# Shaping a minibinder against a mandelate racemase family protein

The starting design is a helical minibinder of 63 residues. Its target is the mandelate racemase/muconate lactonizing enzyme C-terminal domain-containing protein from Phycisphaerae.

Target sequence: MVVAHRGGIGTRMITRFATLSVPMPYALPVAHGLLQRDLAFVEANGCVAEISPLPGLHQESLAEALDDLAAGTLRTPSARFADSVLRAQLQCDVWTQRDSKRTLPAMNSLVVDEDAKLDEHSVIKVKIGREPSRDLPRLLSILERSPDCRLRLDGNRLLSLDQVLEVVSCLPQDRIEYVEEPLVDPARLPELAKVVPVALDESLHDPAASRHEDEAGAWVHVMKPTRLGSLEELGDEITCARNLQRDVVLTSCFESPWTLGVLCRVAQEYGLSRAQGLGTSNLYQDWPRINMASSLQDVELPELDWQPWI

Starting design: MSFLERFKEAYSPSERRAVMKQLVRNPGAEYLWNTLEEETGLRLSREEKEEIVEAFKELLERE

Here is the predicted structure of the unmutated complex.
Amino acid sequence: MVVAHRGGIGTRMITRFATLSVPMPYALPVAHGLLQRDLAFVEANGCVAEISPLPGLHQESLAEALDDLAAGTLRTPSARFADSVLRAQLQCDVWTQRDSKRTLPAMNSLVVDEDAKLDEHSVIKVKIGREPSRDLPRLLSILERSPDCRLRLDGNRLLSLDQVLEVVSCLPQDRIEYVEEPLVDPARLPELAKVVPVALDESLHDPAASRHEDEAGAWVHVMKPTRLGSLEELGDEITCARNLQRDVVLTSCFESPWTLGVLCRVAQEYGLSRAQGLGTSNLYQDWPRINMASSLQDVELPELDWQPWI
Amino acid sequence: MSFLERFKEAYSPSERRAVMKQLVRNPGAEYLWNTLEEETGLRLSREEKEEIVEAFKELLERE
Repeated sequence: MVVAHRGGIGTRMITRFATLSVPMPYALPVAHGLLQRDLAFVEANGCVAEISPLPGLHQESLAEALDDLAAGTLRTPSARFADSVLRAQLQCDVWTQRDSKRTLPAMNSLVVDEDAKLDEHSVIKVKIGREPSRDLPRLLSILERSPDCRLRLDGNRLLSLDQVLEVVSCLPQDRIEYVEEPLVDPARLPELAKVVPVALDESLHDPAASRHEDEAGAWVHVMKPTRLGSLEELGDEITCARNLQRDVVLTSCFESPWTLGVLCRVAQEYGLSRAQGLGTSNLYQDWPRINMASSLQDVELPELDWQPWI
Repeated sequence: MSFLERFKEAYSPSERRAVMKQLVRNPGAEYLWNTLEEETGLRLSREEKEEIVEAFKELLERE
């Protein structure tokens, strides 16, 4: 039996919504090759929130999340997130308000394929494990081209422990910030942690997986806020990680630049010190750029076809 | 028990090779020394760390 979360002031005040389908510049690797993003915005008293579950990553559909908001049941993480963002704005939480000194946090670059142009970013996230024989040459090339960078290696549970150890043994240890969920068998992550710092992502959402709370080594929690649910649920997870002396990195589910701006503000509100994985706004052509300084109510959106809320 | 005996007990062959390669390349890798001391239960002096790195160089050359 699923216990329903009742909506707060936000869901009761929604008066209109808009849906849209946004073309992606390339097939999203985590979403089964998706070339279009379906998403929605809702509005309550001049405050907006996005609903954008990503097929293949979120369990709910966009339709399910919208139905959830309309009913006030808040069973889906996307609905809980949207409700909490509306409530924060309606309550005038400090991080939602104007602050001319607010600027973007540090971001990692993401390398999905070879030869992406590398800016002078200090942190570079590289997907590994899809073609293991090509991983090491690519990583060495990145380290040469960006001599001051640190690497985040993300294996999406595709590799054996021996495969990961072979790669990391050929890289300077001080150039590896962490290795994120590389193993087919995540129970062996403590063995990897003897060699390099480890980041959890999939294991945070897998009830059968251990978070390895009593293990040696350095551990990081990589969190996808819209997958977790409300901002309050995110805060609880951040508190849990900090009680374990573990750092947190927020990462994108390829949400719109509007939501990425929300997440950047939240990352700063919690004082997250590492570079964030929120630098995906360039996937959205012709959208207003992230605006950290304005009140959220004043942040520009693209032209939307608003409809009355039911 | 010696450091090398404890190292072999706590680390698999693949883990040992990875650790040895990294420490030969960067003997100041604090992360690796911290995990080595934790896993072996030994406190290692600067001199002992230097000796260990030299031993690792020799072991890697034999392969």

The binder rests mainly on its second and third helices. From helix 2, Ser14 hydrogen-bonds to target Asp162, while Gln22 and Arg25 bond to the backbone of target Val168 and Ser169, respectively. From helix 3, Tyr31 lies against target Val195, Val196 and Pro197 and hydrogen-bonds to nearby backbone. Several binder residues gather around target Lys194.

All structures and binding outcomes here are computed, with no experiment behind them. Each mutant is built on, and compared with, the best design so far, called the working design.

## 1. R25L and T35N

With R25L and T35N, predicted affinity increases. Binder residue 25 trades a hydrogen bond to target Ser169 for nonpolar contact with Leu171. Binder Asn35 keeps threonine's bond to the backbone of target Lys194 and adds one to that of Ala193. Binder Asn26 also gains a bond to target Asp174. Either substitution could be responsible, and both enter the working design.

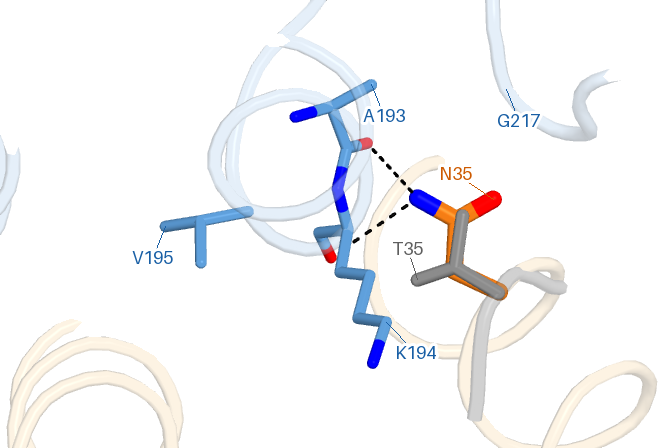
T35N beside target Ala193 and Lys194, with the old side chain gray, the new one orange and target residues blue. Only one of the repeated predictions is pictured each time, with dashes for its possible hydrogen bonds; the text counts only contacts that most of the models share.

## 2. S14F and L25R

Together, S14F and L25R appear in the model to disfavor binding strongly. The mutant has no reliable placement, so its contacts are unknown. Phenylalanine cannot make serine's hydrogen bond to target Asp162, and arginine replaces the leucine lying against target Leu171. Since the starting design accommodates Arg25, suspicion leans toward Phe14.

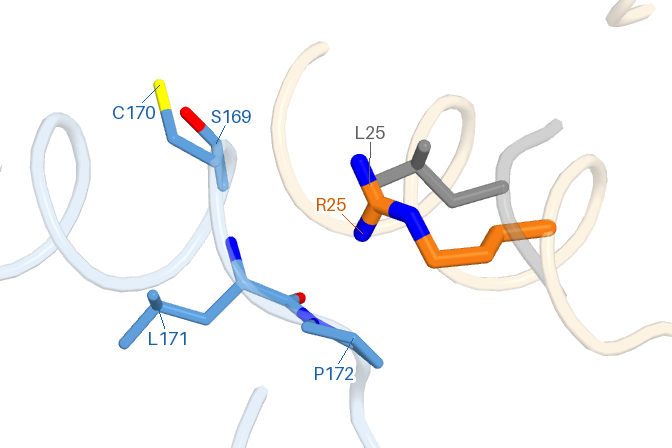
L25R near target Ser169, Leu171 and Pro172.

## 3. Y31F and L42R

If the binder acquires Y31F and L42R, the complex is expected to be less stable, and its geometry is uncertain. Binder Leu42 has no lasting target contact, whereas Tyr31 bonds to the backbone of target Ala193, Val196 and Ala218. Removing the tyrosine hydroxyl is the likelier cause.

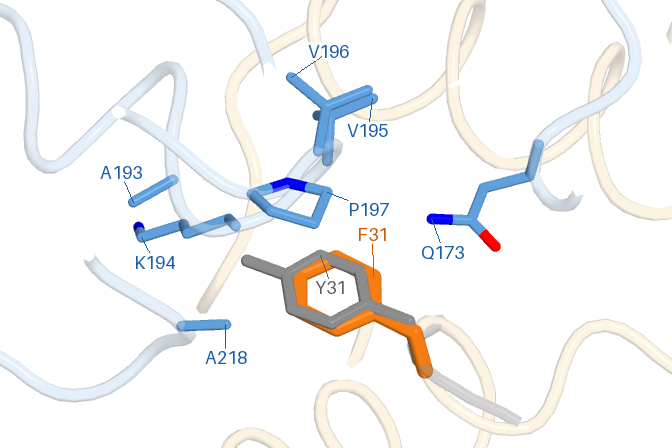
Y31F among target Ala193, Val196 and Ala218.

## 4. S14A, K21R and A29E

The calculation for S14A, K21R and A29E gives much weaker binding, with no dependable arrangement. Alanine lacks the hydroxyl that bonds to target Asp162. The other substitutions put a broader cation beside target Ser169 and an acid near Gln173, and their effects cannot be separated.

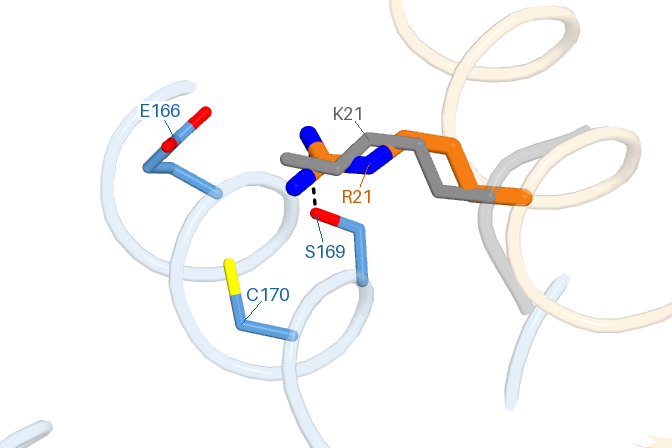
K21R near target Glu166 and Ser169.

## 5. S14H, L25S and N26K

The mutant carrying S14H, L25S and N26K is predicted to bind more loosely than the working design. Its position is unresolved. Serine offers target Leu171 little nonpolar surface, and the residues that bond to target Asp162 and Asp174 both change. Placing lysine near an aspartate evidently does not ensure a gain.

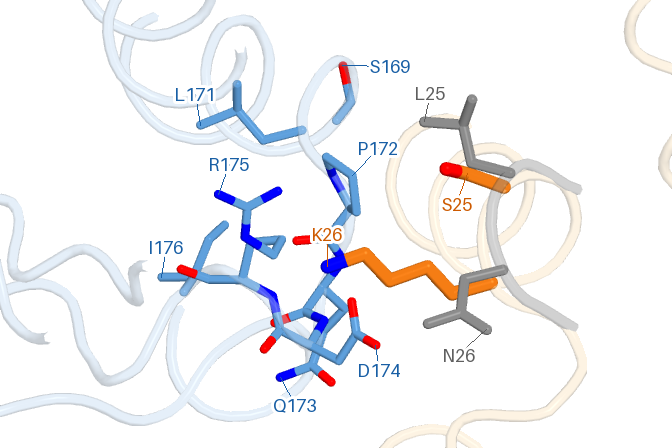
L25S and N26K, overlaid on the earlier pose, near target Leu171 and Asp174.

## 6. L25M, Y31W and E38F

For L25M, Y31W and E38F, the predicted change in binding is a large decrease, and no clear binding mode emerges. Methionine stays nonpolar, and binder Glu38 only grazes target Ala216. Tryptophan, larger than tyrosine and without its hydroxyl, may fit poorly against target Val195 and Pro197.

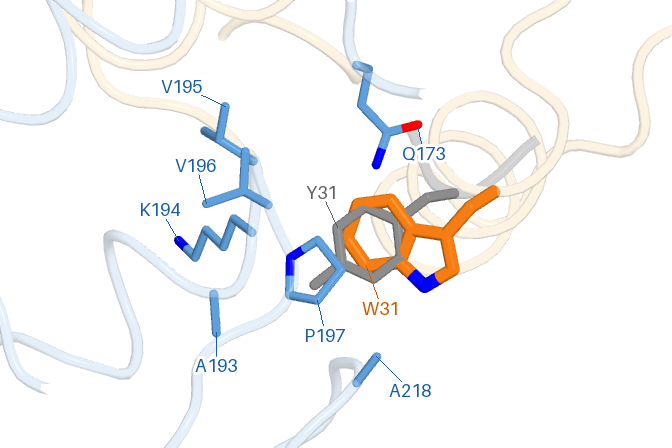
Y31W beside target Val195, Val196 and Pro197.

## 7. V19M and L25H

As a result of V19M and L25H, predicted affinity falls sharply, leaving the binder's placement in doubt. Histidine brings a polar ring to target Leu171, while methionine lengthens a side chain that just brushes target Val195. Poorer nonpolar contact and crowding are both plausible.

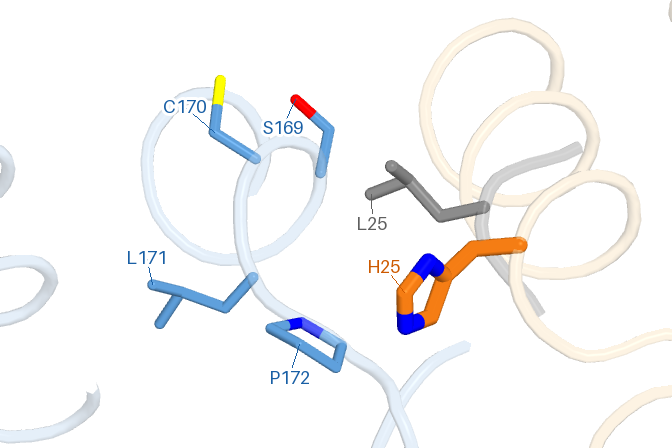
L25H near target Leu171 and Pro172.

## 8. A29H and Y31W

Taken together, A29H and Y31W appear highly unfavorable to modelled binding. No trustworthy structure results. Histidine adds bulk near target Gln173, but this second loss with tryptophan again suggests that the site around target Val196 suits tyrosine's shape and hydroxyl.

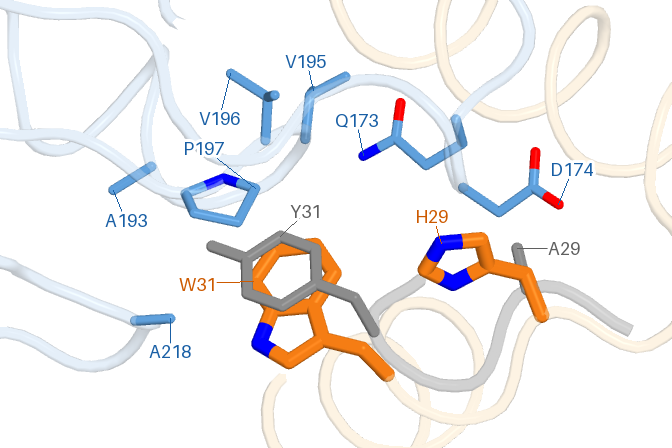
Y31W and A29H near target Gln173, Val196 and Pro197.

## 9. E15K, Q22D and N26K

With E15K, Q22D and N26K, the complex is expected to be far less stable and has no well-defined geometry. Lys15 would trade binder Glu15's salt bridge with target Lys194 for repulsion, despite complementing target Glu191. Aspartate lacks the reach and the donor amide that Gln22 offers the backbone of target Val168. The asparagine bonded to target Asp174 goes too.

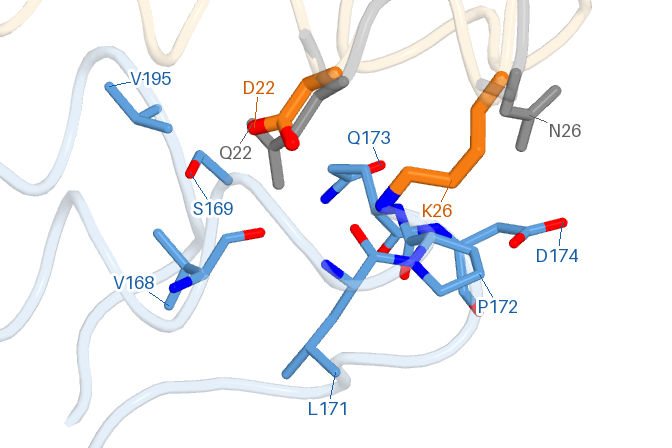
Q22D and N26K, overlaid on the earlier pose, near target Val168, Gln173 and Asp174.

## 10. Y11F and E15Y

Computed binding for Y11F and E15Y is much weaker, and the model cannot settle on a placement. Both original residues contact target Lys194. Phe11 keeps a ring but loses a hydroxyl, while Tyr15 may be too bulky beside target Glu191 and Lys194.

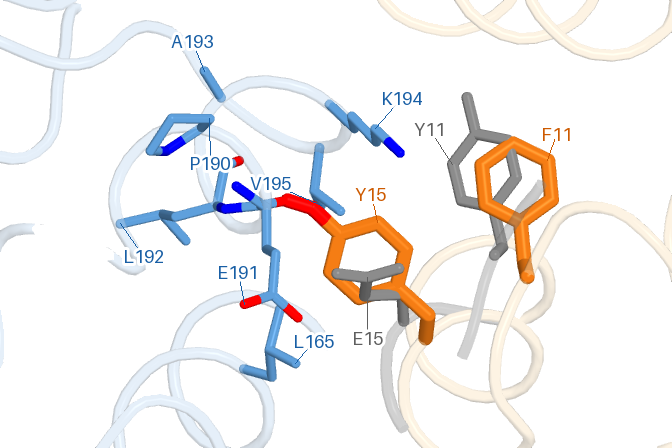
E15Y and Y11F near target Glu191 and Lys194.

## 11. E15D, K21I and Y31L

A binder with E15D, K21I and Y31L is predicted to hold the target more loosely, in an uncertain orientation. Aspartate shortens the acid reaching target Lys194, and isoleucine replaces the lysine against target Ser169. Leucine gives up both the ring and the hydroxyl of binder Tyr31, perhaps the greater cost.

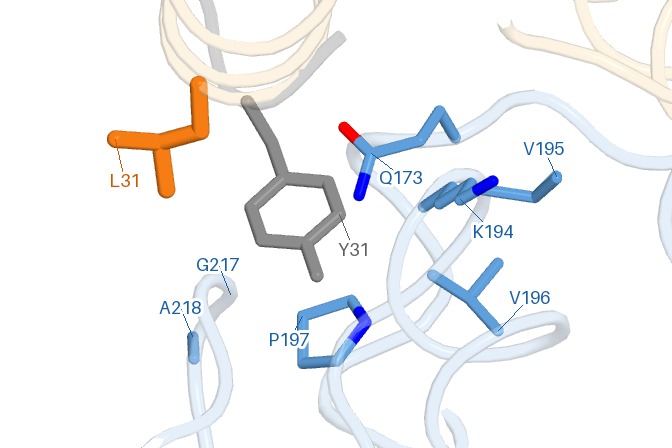
Y31L, overlaid on the earlier pose, near target Val195, Val196 and Pro197.

## 12. E15V, N26E and G28Q

The predicted effect of E15V, N26E and G28Q is a large increase in binding. Binder Val15 gives up the salt bridge to target Lys194 but still touches Glu191, now without a like charge. A compact neutral residue may suit this spot. Binder Glu26 bonds to the backbone of target Gln173 and Asp174, despite the latter's negative charge, while Gln28 makes no persistent contact.

Elsewhere, binder Ser12 gains a hydrogen bond to target Glu191, and Gln22 gains one to the backbone of target Leu171. The credit cannot be divided, and all three substitutions join the working design.

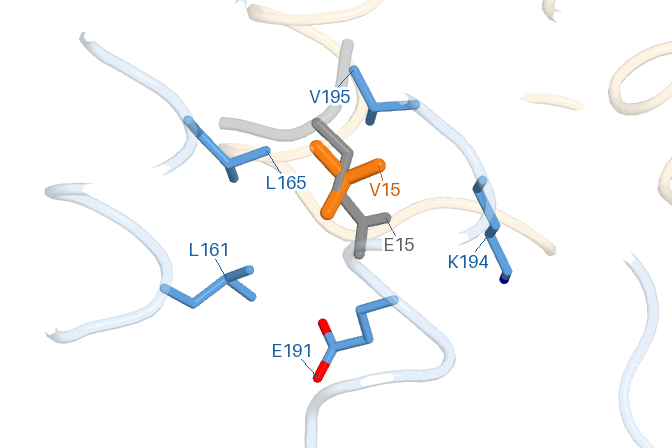
E15V near target Leu165, Glu191 and Lys194.

## 13. S14L and E39W

Following S14L and E39W, predicted affinity decreases. Binder Leu14 touches target Asp162 but cannot hydrogen-bond to it. Binder Trp39 lies against target Lys194 and Ala216, replacing a salt bridge to that lysine. The added packing apparently does not repay the lost polar interactions.

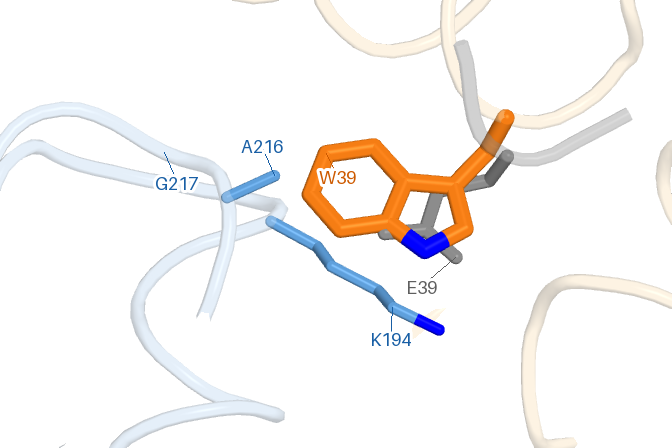
E39W beside target Lys194 and Ala216.

## 14. A10W and Y31F

In combination, A10W and Y31F appear to disfavor binding in the model. Binder residue 10 keeps its backbone bond to target Lys194. Phe31 retains most of tyrosine's packing but none of its hydrogen bonds, which points to the hydroxyl. Bonds from binder Ser12 to target Glu191 and from binder Asn35 to target Ala193 also disappear.

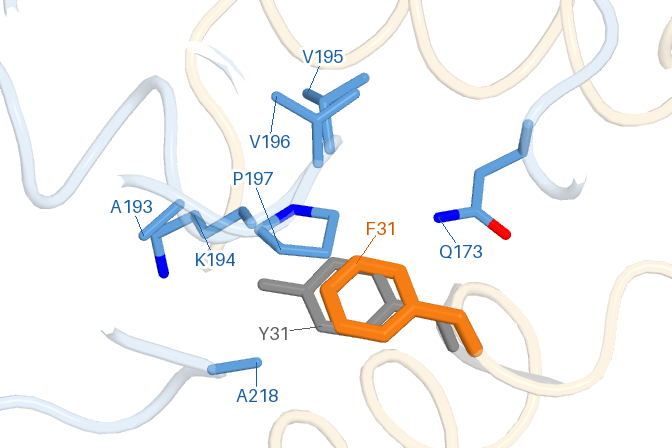
Y31F among target Ala193, Val196, Pro197 and Ala218.

## 15. L25I and E39R

Given L25I and E39R, the complex is expected to be much less stable. The binder adopts a different pose: Ile25 leaves target Leu171 and Pro172 and only skims Glu144, while Arg39 bonds to target Ser169. Isoleucine's branching may fit the original site poorly, or arginine may be repelled by target Lys194.

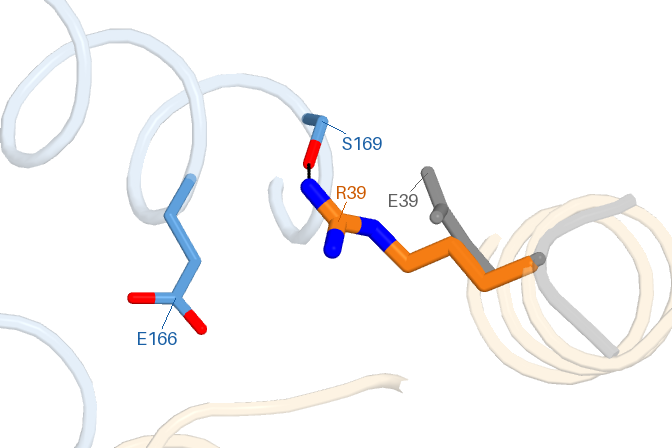
E39R near target Glu166 and Ser169, with the old binder overlaid on the new pose.

## 16. A10E and E38R

The calculation for A10E and E38R gives tighter binding. Binder Glu10 preserves the backbone bond to target Lys194, and Arg38 rests more fully against target Ala216 than glutamate does. Yet binder Ser12 loses its bond to target Glu191, and binder Glu39 its salt bridge, so the contacts explain the gain only partly. Both substitutions are kept.

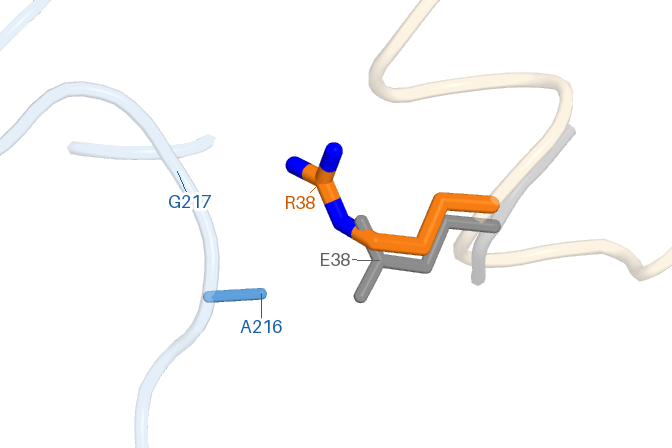
E38R beside target Ala216 and Gly217.

## What the target asks of a binder

Mutant 16 is the best design overall. It carries A10E, E15V, R25L, N26E, G28Q, T35N and E38R, has a confidently modelled interface, and is predicted to bind far better than the starting design.

Final design: MSFLERFKEEYSPSVRRAVMKQLVLEPQAEYLWNNLERETGLRLSREEKEEIVEAFKELLERE

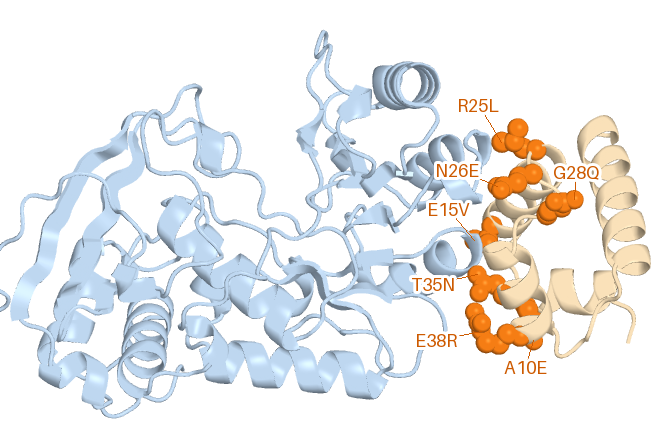
The final complex, with the target pale blue, the binder pale orange and side chains that differ from the start as orange spheres.

The predictions favor a binder that pairs nonpolar packing with hydrogen bonds to the target's backbone. Binder Tyr31 does both, covering target Val195 and Pro197 while bonding to Ala193 and Val196. Binder Gln22, Glu26 and Asn35 supply further backbone bonds, and Ser14 offers a small hydroxyl group to target Asp162. The favored nonpolar contacts include binder Leu25 against target Leu171 and Pro172, Val15 beside target Glu191, and the unchanged Ala18 and Leu32 against target Val195. At the edge, binder Arg38 lies against target Ala216, and the salt bridges to Lys194 seem dispensable.

The predictions argue against replacing binder Tyr31, Ser14 or Leu25, even with close relatives, and against lysine at position 26 or tryptophan or arginine at 39. Because every mutant combines substitutions, these preferences remain inferences from their combined effects.